We start with a 75-residue minibinder sitting against a phosphohydrolase from Bacteroidota. Every structure and outcome you will meet is computed; none is measured.

The target: MILKATEFAANKHRGQFRKGNLNTPYINHPIKVAYILERAGINDEEVLAAAILHDVIEDTDVTYSDIKNIFNERVADVVLEVSDDKELTKDERKDRQVKNAPRLSYEAKLIRIADKICNIQDVCGKDVPDWSYERKYEYLEWAKNVVDQIAGTHEVLENLFYDEHRWGRLKI

The starting design: MELSPEDERLAREYFRIVDYLFNNPPDLELERREDELEDELRRRLGKTVSRNFAYDPEEDRVYPVNSEEYKRKFL

Predicted structure:
Amino acid sequence: MILKATEFAANKHRGQFRKGNLNTPYINHPIKVAYILERAGINDEEVLAAAILHDVIEDTDVTYSDIKNIFNERVADVVLEVSDDKELTKDERKDRQVKNAPRLSYEAKLIRIADKICNIQDVCGKDVPDWSYERKYEYLEWAKNVVDQIAGTHEVLENLFYDEHRWGRLKI
Amino acid sequence: MELSPEDERLAREYFRIVDYLFNNPPDLELERREDELEDELRRRLGKTVSRNFAYDPEEDRVYPVNSEEYKRKFL
């Protein structure tokens, strides 16, 4: 399942890049999210596949029905839970993620935490766009607000997130 | 896909800001304008602009990712 999801996502994200880095193919992000989950002891192939697919609805022409038909309903449901509404502004989407976090499935909560770990590493890393202190600080605090709403989901992932947040706050 | 003149103008402004911020010290006002343009272009085009377009700063030109003009320019 995982290799099938990776091939599909790589084809759909073809020619897409991480914001501000034309040398980093976008597919590297969902692969890293799935890798963080696996390293934390998450071995459920449907959860790992959903992590690899988690941006295809939001950022490509892929639909919920496409994922349901190619994979299954559980994978499609989880990907849909973590896909933001395209009609909302960035601030509205960020607020929605905080408010809706407690209502996510266990699987979607795992992916949400791993995604925030990955994004904090990118925002605070050496190879990211040079953001202002204020922009980095706002991102770090928003990410923490989201994860705080789903405390008690998975100890290993949460410990990793809070460590990355603490280290990020020291580096900015 | 062909962008309307207004969509193309907004996309060029977005990418000029992204290119400037990549090569210069951070600027909070430009960061806010970048976010506004990203939201506006997402509403207008139904796509995340940073993932679905490439920009050539020398030509000041935006290329839809995987379009024929993109492939000819970057392959």
């Amino acid at each position: 399942m995982i290799l099938k999801a990776t091939e599909f996502a790589a084809n759909k994200h073809r020619g897409q890049f991480r914001k501000g880095n034309l040398n980093t193919p976008y597919i590297n992000h969902p692969i890293k999210v799935a890798y963080i989950l696996e390293r934390a002891g998450i071995n459920d192939e449907e959860v790992l596949a959903a992590a690899i697919l988690h941006d295809v609805i939001e950022d490509t022409d892929v639909t919920y029905s496409d994922i349901k038909n190619i994979f299954n309903e559980r994978v499609a449901d989880v990907v849909l839970e973590v896909s933001d509404d395209k009609e909302l502004t960035k601030d509205e989407r960020k607020d929605r993620q905080v408010k809706n976090a407690p209502r996510l499935s266990y699987e979607a909560k795992l992916i949400r935490i791993a995604d925030k770990i990955c994004n904090i590493q990118d925002v605070c890393g050496k190879d990211v766009p040079d953001w202002s202190y204020e922009r980095k600080y706002e991102y770090l605090e928003w990410a923490k607000n989201v994860v705080d709403q789903i405390a008690g989901t998975h100890e290993v992932l949460e410990n990793l997130f809070y460590d990355e947040h603490r280290w990020g706050r020291l580096k900015i | 896909m062909e962008l309307s003149p207004e969509d193309e103008r907004l996309a060029r402004e977005y990418f000029r800001i992204v290119d400037y911020l990549f090569n210069n010290p951070p600027d909070l006002e430009l960061e806010r304008r970048e976010d506004e343009l990203e939201d506006e272009l997402r509403r207008r085009l139904g796509k995340t602009v940073s993932r679905n377009f490439a920009y050539d700063p020398e030509e000041d030109r935006v290329y839809p990712v995987n379009s024929e003009e993109y492939k000819r320019k970057f392959l």

The binder's second helix presents an acidic face, Glu31, Glu34, Asp35, Glu38 and Asp39, to the target's basic Lys19, Lys90, Arg93 and Arg135. Loops on either side extend the interface: binder Pro26 rests on target Trp131 and Ser132, and binder Arg51 pairs with target Asp59. Each trial mutates the best design so far, which we call the parent.

## Trial 1: D39N

With D39N, the modelled interface deteriorates. Binder Asp39 lies against target Thr89 and Lys90, hydrogen-bonds to the Lys90 backbone and forms a salt bridge with Arg93. Asparagine is similar in size but neutral, and the variant cannot be placed reliably, suggesting that the charge matters here.

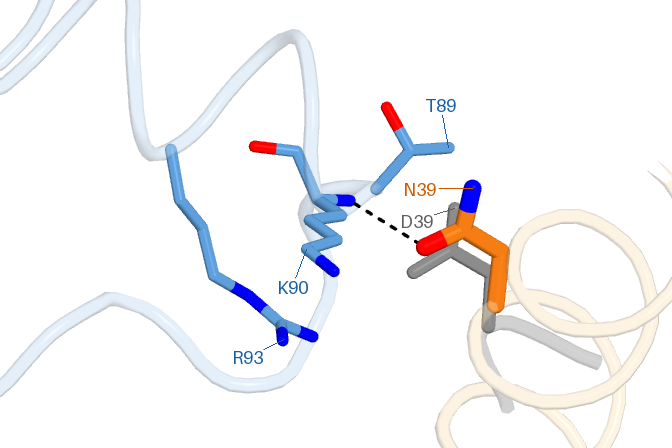
D39N beside target Thr89, Lys90 and Arg93, with the old side chain gray, the new one orange and target residues blue. Dashes in these pictures mark polar contacts in a single prediction; the text follows the consensus of the predictions, so the two can differ.

## Trial 2: F22V, R43I, L75Q

F22V, R43I and L75Q together come out ahead in the prediction and give us a new parent. In the first helix, binder Phe22 only grazes target Gly20, whereas valine settles against target Pro129, a plausible hydrophobic gain. Binder position 43 stays marginal, and 75 has no lasting contact either way. Still, we cannot credit any one mutation.

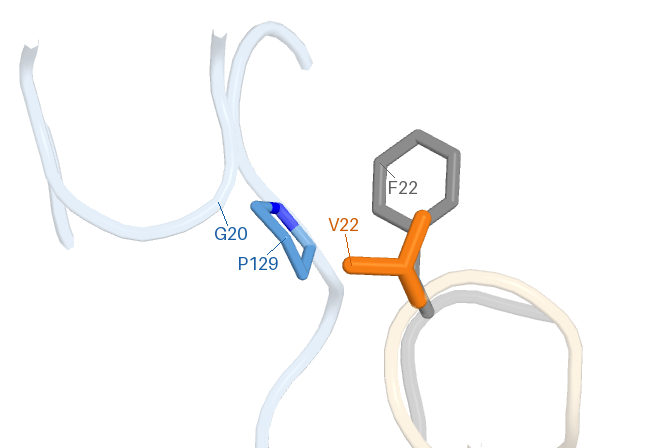
F22V with target Gly20 and Pro129.

## Trial 3: E31G, R51N

The pair E31G and R51N is strongly disfavored by the calculation. Binder Glu31 hydrogen-bonds to target Ser132, while binder Arg51 lies along target Gln16 and Tyr26 and pairs with Asp59. Glycine has no side chain, and asparagine lacks arginine's reach and charge. Either loss could explain why no dependable binding mode emerges.

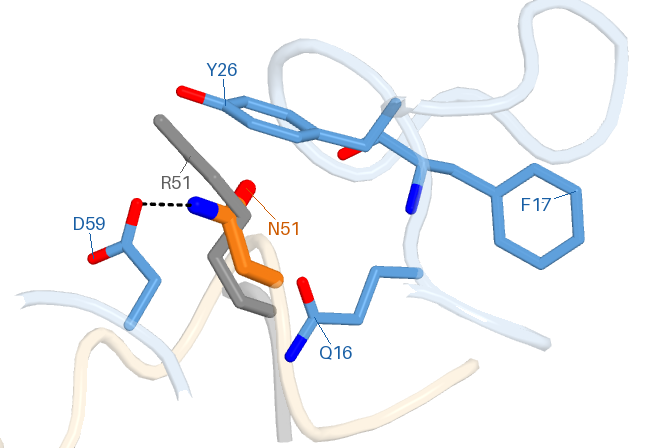
R51N with target Gln16, Tyr26 and Asp59.

## Trial 4: P26A, R51Q, Y70R

Combining P26A, R51Q and Y70R is predicted to be very damaging. The binder gives up the proline ring resting on target Asp130, Trp131 and Ser132, and the charge facing target Asp59; its Tyr70 is only peripheral. The variant's placement is uncertain, and we cannot separate the causes.

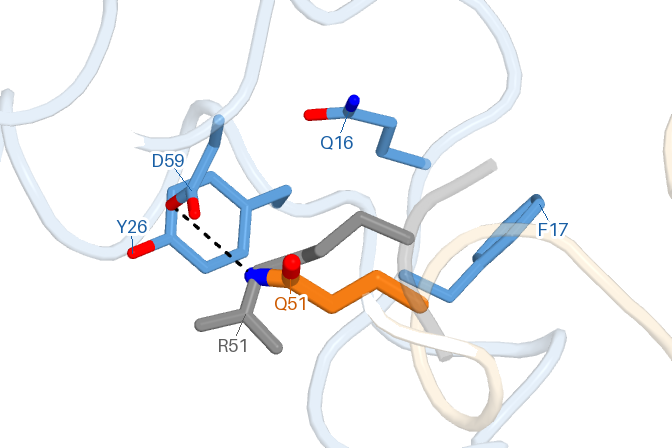
R51Q with target Gln16, Tyr26 and Asp59.

## Trial 5: E31D, D39F

E31D with D39F is far inferior by the score. Aspartate keeps the charge but may fall short of target Ser132, while phenylalanine puts a nonpolar ring where an acid meets target Arg93. Without a trustworthy pose, both explanations remain inferences.

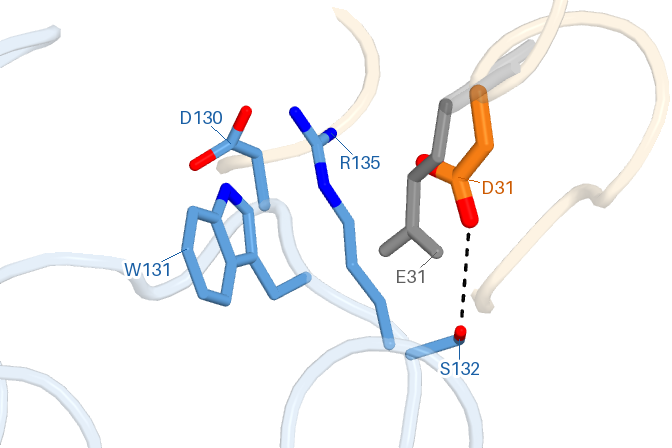
E31D with target Trp131, Ser132 and Arg135.

## Trial 6: E34A

E34A alone makes the modelled interface deteriorate sharply. Binder Glu34 forms salt bridges with target Lys19 and Arg135, linking distant parts of the target's sequence. Alanine can do none of this, and the binder no longer docks convincingly, so this acid looks like an anchor.

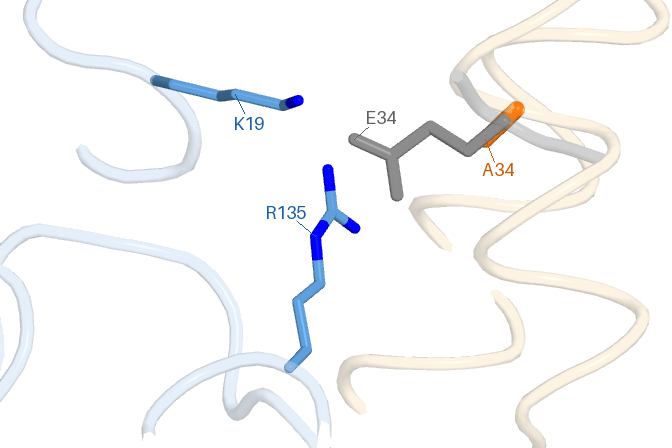
E34A with target Lys19 and Arg135.

## Trial 7: I43W, G46I

I43W and G46I come out far behind in the prediction. In the parent, binder Ile43 and Gly46 merely brush target Glu87 and Lys86, so lost contacts hardly explain the unresolved pose. Perhaps tryptophan crowds the interface, or branched isoleucine strains the binder's loop.

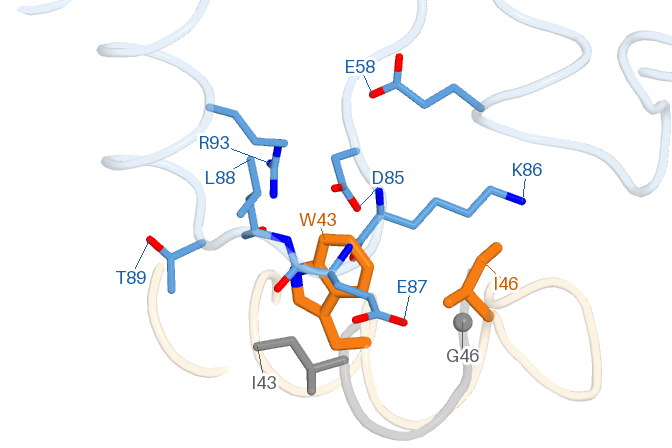
I43W and G46I laid onto the parent's pose, near target Lys86, Glu87, Leu88 and Thr89.

## Trial 8: Y14E, R42Y

The calculation heavily disfavors Y14E with R42Y. Binder Tyr14 skims target Lys19, and binder Arg42 lies against target Lys86 and Arg93. Removing a positive charge beside that arginine sounds helpful, yet the complex becomes uncertain. A rigid ring may fit poorly there, or losing Tyr14 may unsettle the binder's first helix.

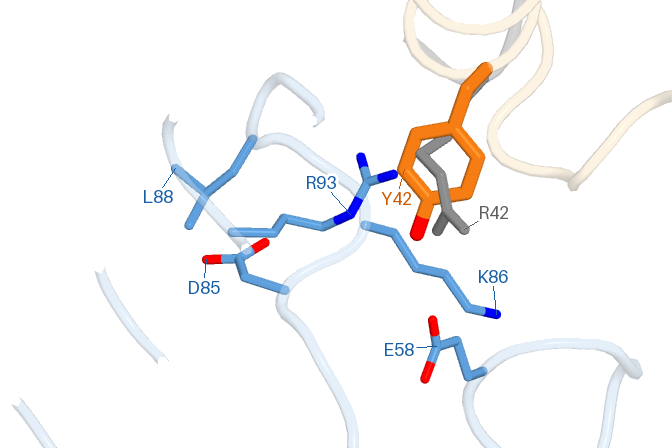
R42Y with target Glu58, Lys86 and Arg93.

## Trial 9: R32K, N66D

R32K plus N66D is inferior by the score. Binder position 32 loses a faint contact with target Glu138, and loop position 66 loses its hydrogen bond to the backbone of target Arg14, possibly because aspartate lacks asparagine's donor group. Elsewhere, binder Asn52 gains a hydrogen bond to target Gln16, but binder Arg42 leaves target Lys86.

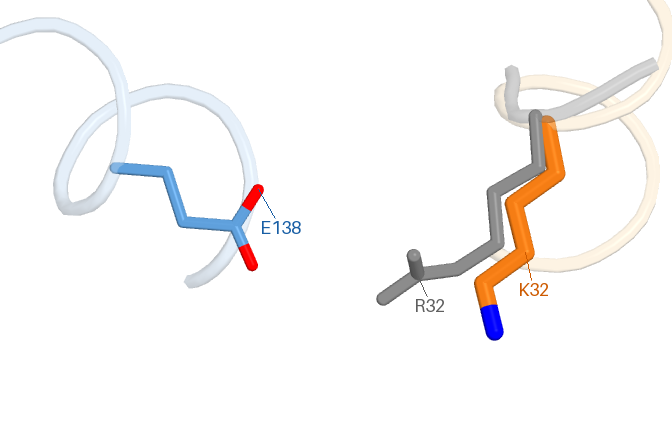
R32K with target Glu138.

## Trial 10: L28E, E31D

Together, L28E and E31D are predicted to be severely damaging. Binder Leu28 sits against target Glu134, where a glutamate could be repelled, and the acid serving target Ser132 is again shortened. No reliable pose tells us which matters more.

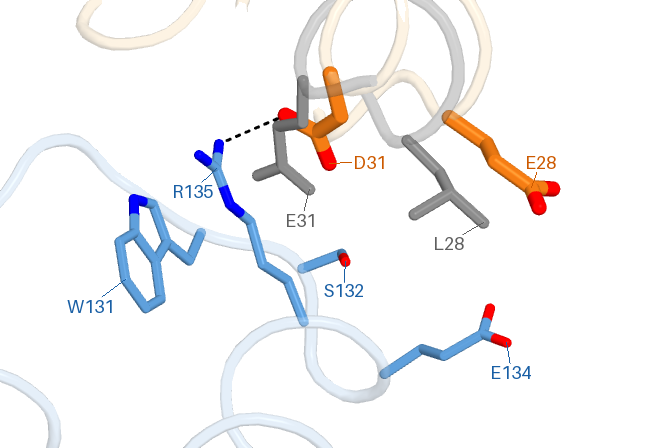
E31D and L28E with target Ser132, Glu134 and Arg135.

## Trial 11: G46Q, A54N

With G46Q and A54N, the modelled interface improves, and both carry forward. Where glycine hardly reaches the target, binder Gln46 lies against target Lys86, makes a backbone hydrogen bond with it and also bonds to target Glu87. Binder Asn54, on a strand, just grazes target Gly15, and binder Arg42 gains a hydrogen bond to the backbone of target Asp85. A flexible polar side chain plausibly suits the charged target loop facing position 46, though neither mutation is tested alone.

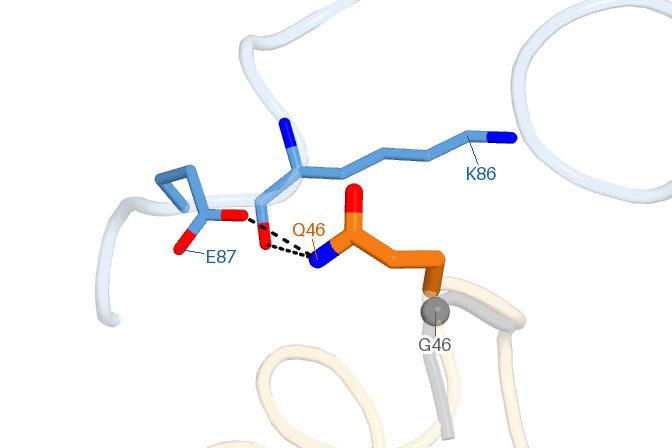
G46Q with target Lys86 and Glu87.

## Trial 12: T48S, Y70E

T48S and Y70E fall behind in the prediction. Binder Thr48 hydrogen-bonds to target Asp59, which serine scarcely contacts; threonine's methyl may help orient the hydroxyl. Binder position 70 loses a fleeting contact with target Leu22, and binder Val22 comes away from target Gly20 and Pro129. Either mutation could be responsible.

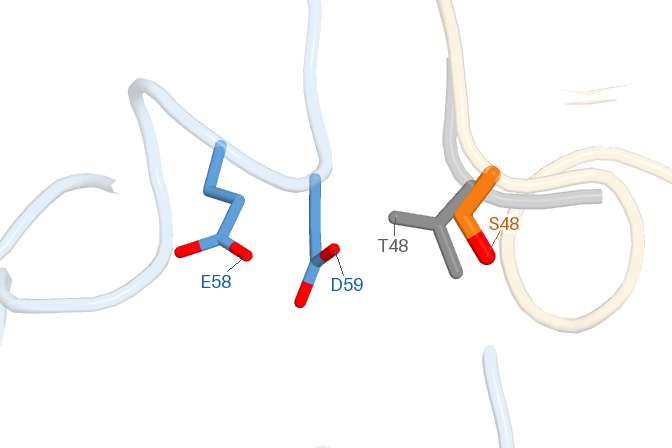
T48S with target Glu58 and Asp59.

## Trial 13: R42E

R42E is predicted to be advantageous and joins the parent. Binder Arg42 pairs with target Glu58 and bonds to the backbone of target Asp85, but sits close to the target's positive Arg93. Glutamate trades those contacts for a salt bridge with that arginine, probably turning repulsion into attraction. Binder Ile43 now nestles against target Leu88 and Thr89, and binder Thr48 bonds to the backbone of target Glu58, although binder Gln46 loses its bond to target Glu87.

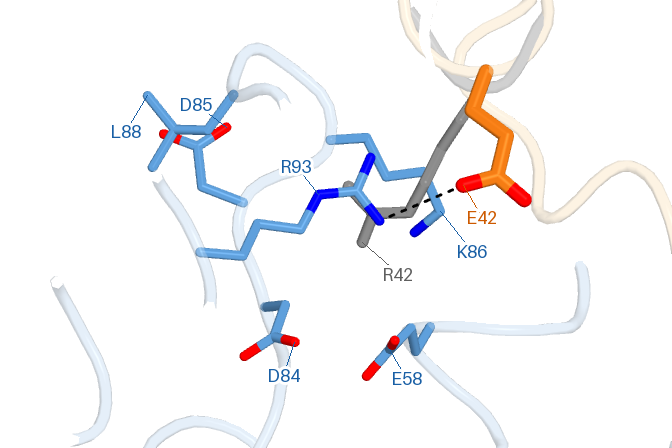
R42E with target Glu58, Asp85, Leu88 and Arg93.

## Trial 14: P26T, E31V, T48K

Under P26T, E31V and T48K, the modelled interface deteriorates greatly. The proline against target Trp131 is gone, valine's side chain cannot hydrogen-bond to target Ser132, and lysine may be too long to reproduce threonine's bonds to target Glu58 and Asp59. The binder's position is left in doubt, as is each mutation's share.

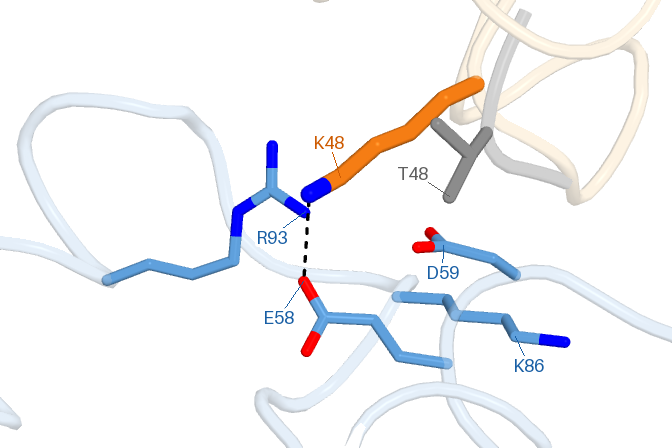
T48K with target Glu58, Asp59, Lys86 and Arg93.

## Trial 15: E31R, S50G

E31R with S50G is much inferior by the score. Arginine brings a positive charge toward target Arg135, and glycine removes the binder side chain resting on target Lys19. Repulsion or a looser loop could explain why no convincing complex forms.

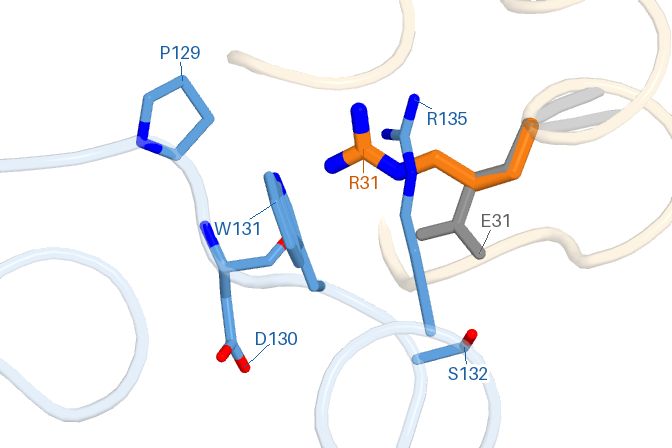
E31R laid onto the parent's pose, near target Trp131, Ser132 and Arg135.

## What the target wants

The best design comes from trial 13 and carries F22V, R42E, R43I, G46Q, A54N and L75Q. It is far superior to the start by the score, with a confidently predicted interface.

Its sequence: MELSPEDERLAREYFRIVDYLVNNPPDLELERREDELEDELEIRLQKTVSRNFNYDPEEDRVYPVNSEEYKRKFQ

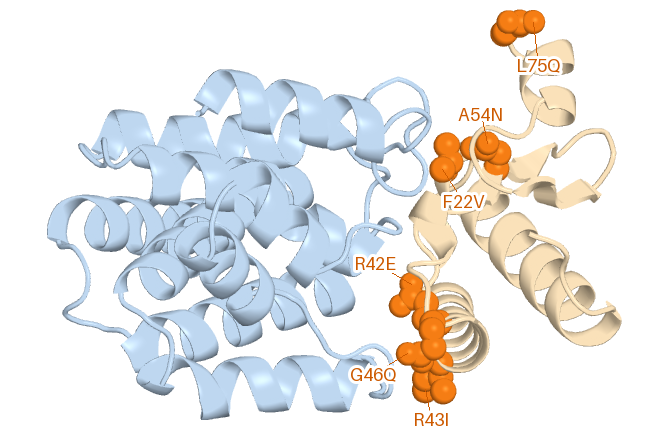
The final complex, with the target pale blue, the binder pale orange and side chains that differ from the start as orange spheres.

The predictions favor an acidic binder helix facing the target's lysines and arginines. Single mutations support acids at binder positions 34, 39 and 42, with Glu42 finally taking over from Asp39 as the partner of target Arg93. Binder Asp35 and Glu38 add salt bridges but are untested.

Evidence from combined mutations is less direct. On the binder, it favors keeping glutamate at 31, proline at 26, threonine at 48, arginine at 51 and asparagine at 66, with compact hydrophobic residues at 22 and 43 and a flexible polar one at 46. It argues against large aromatic rings along the contact helix. Above all, the predictions favor leaving that helix's acids charged and full length, and avoiding like charges across the interface.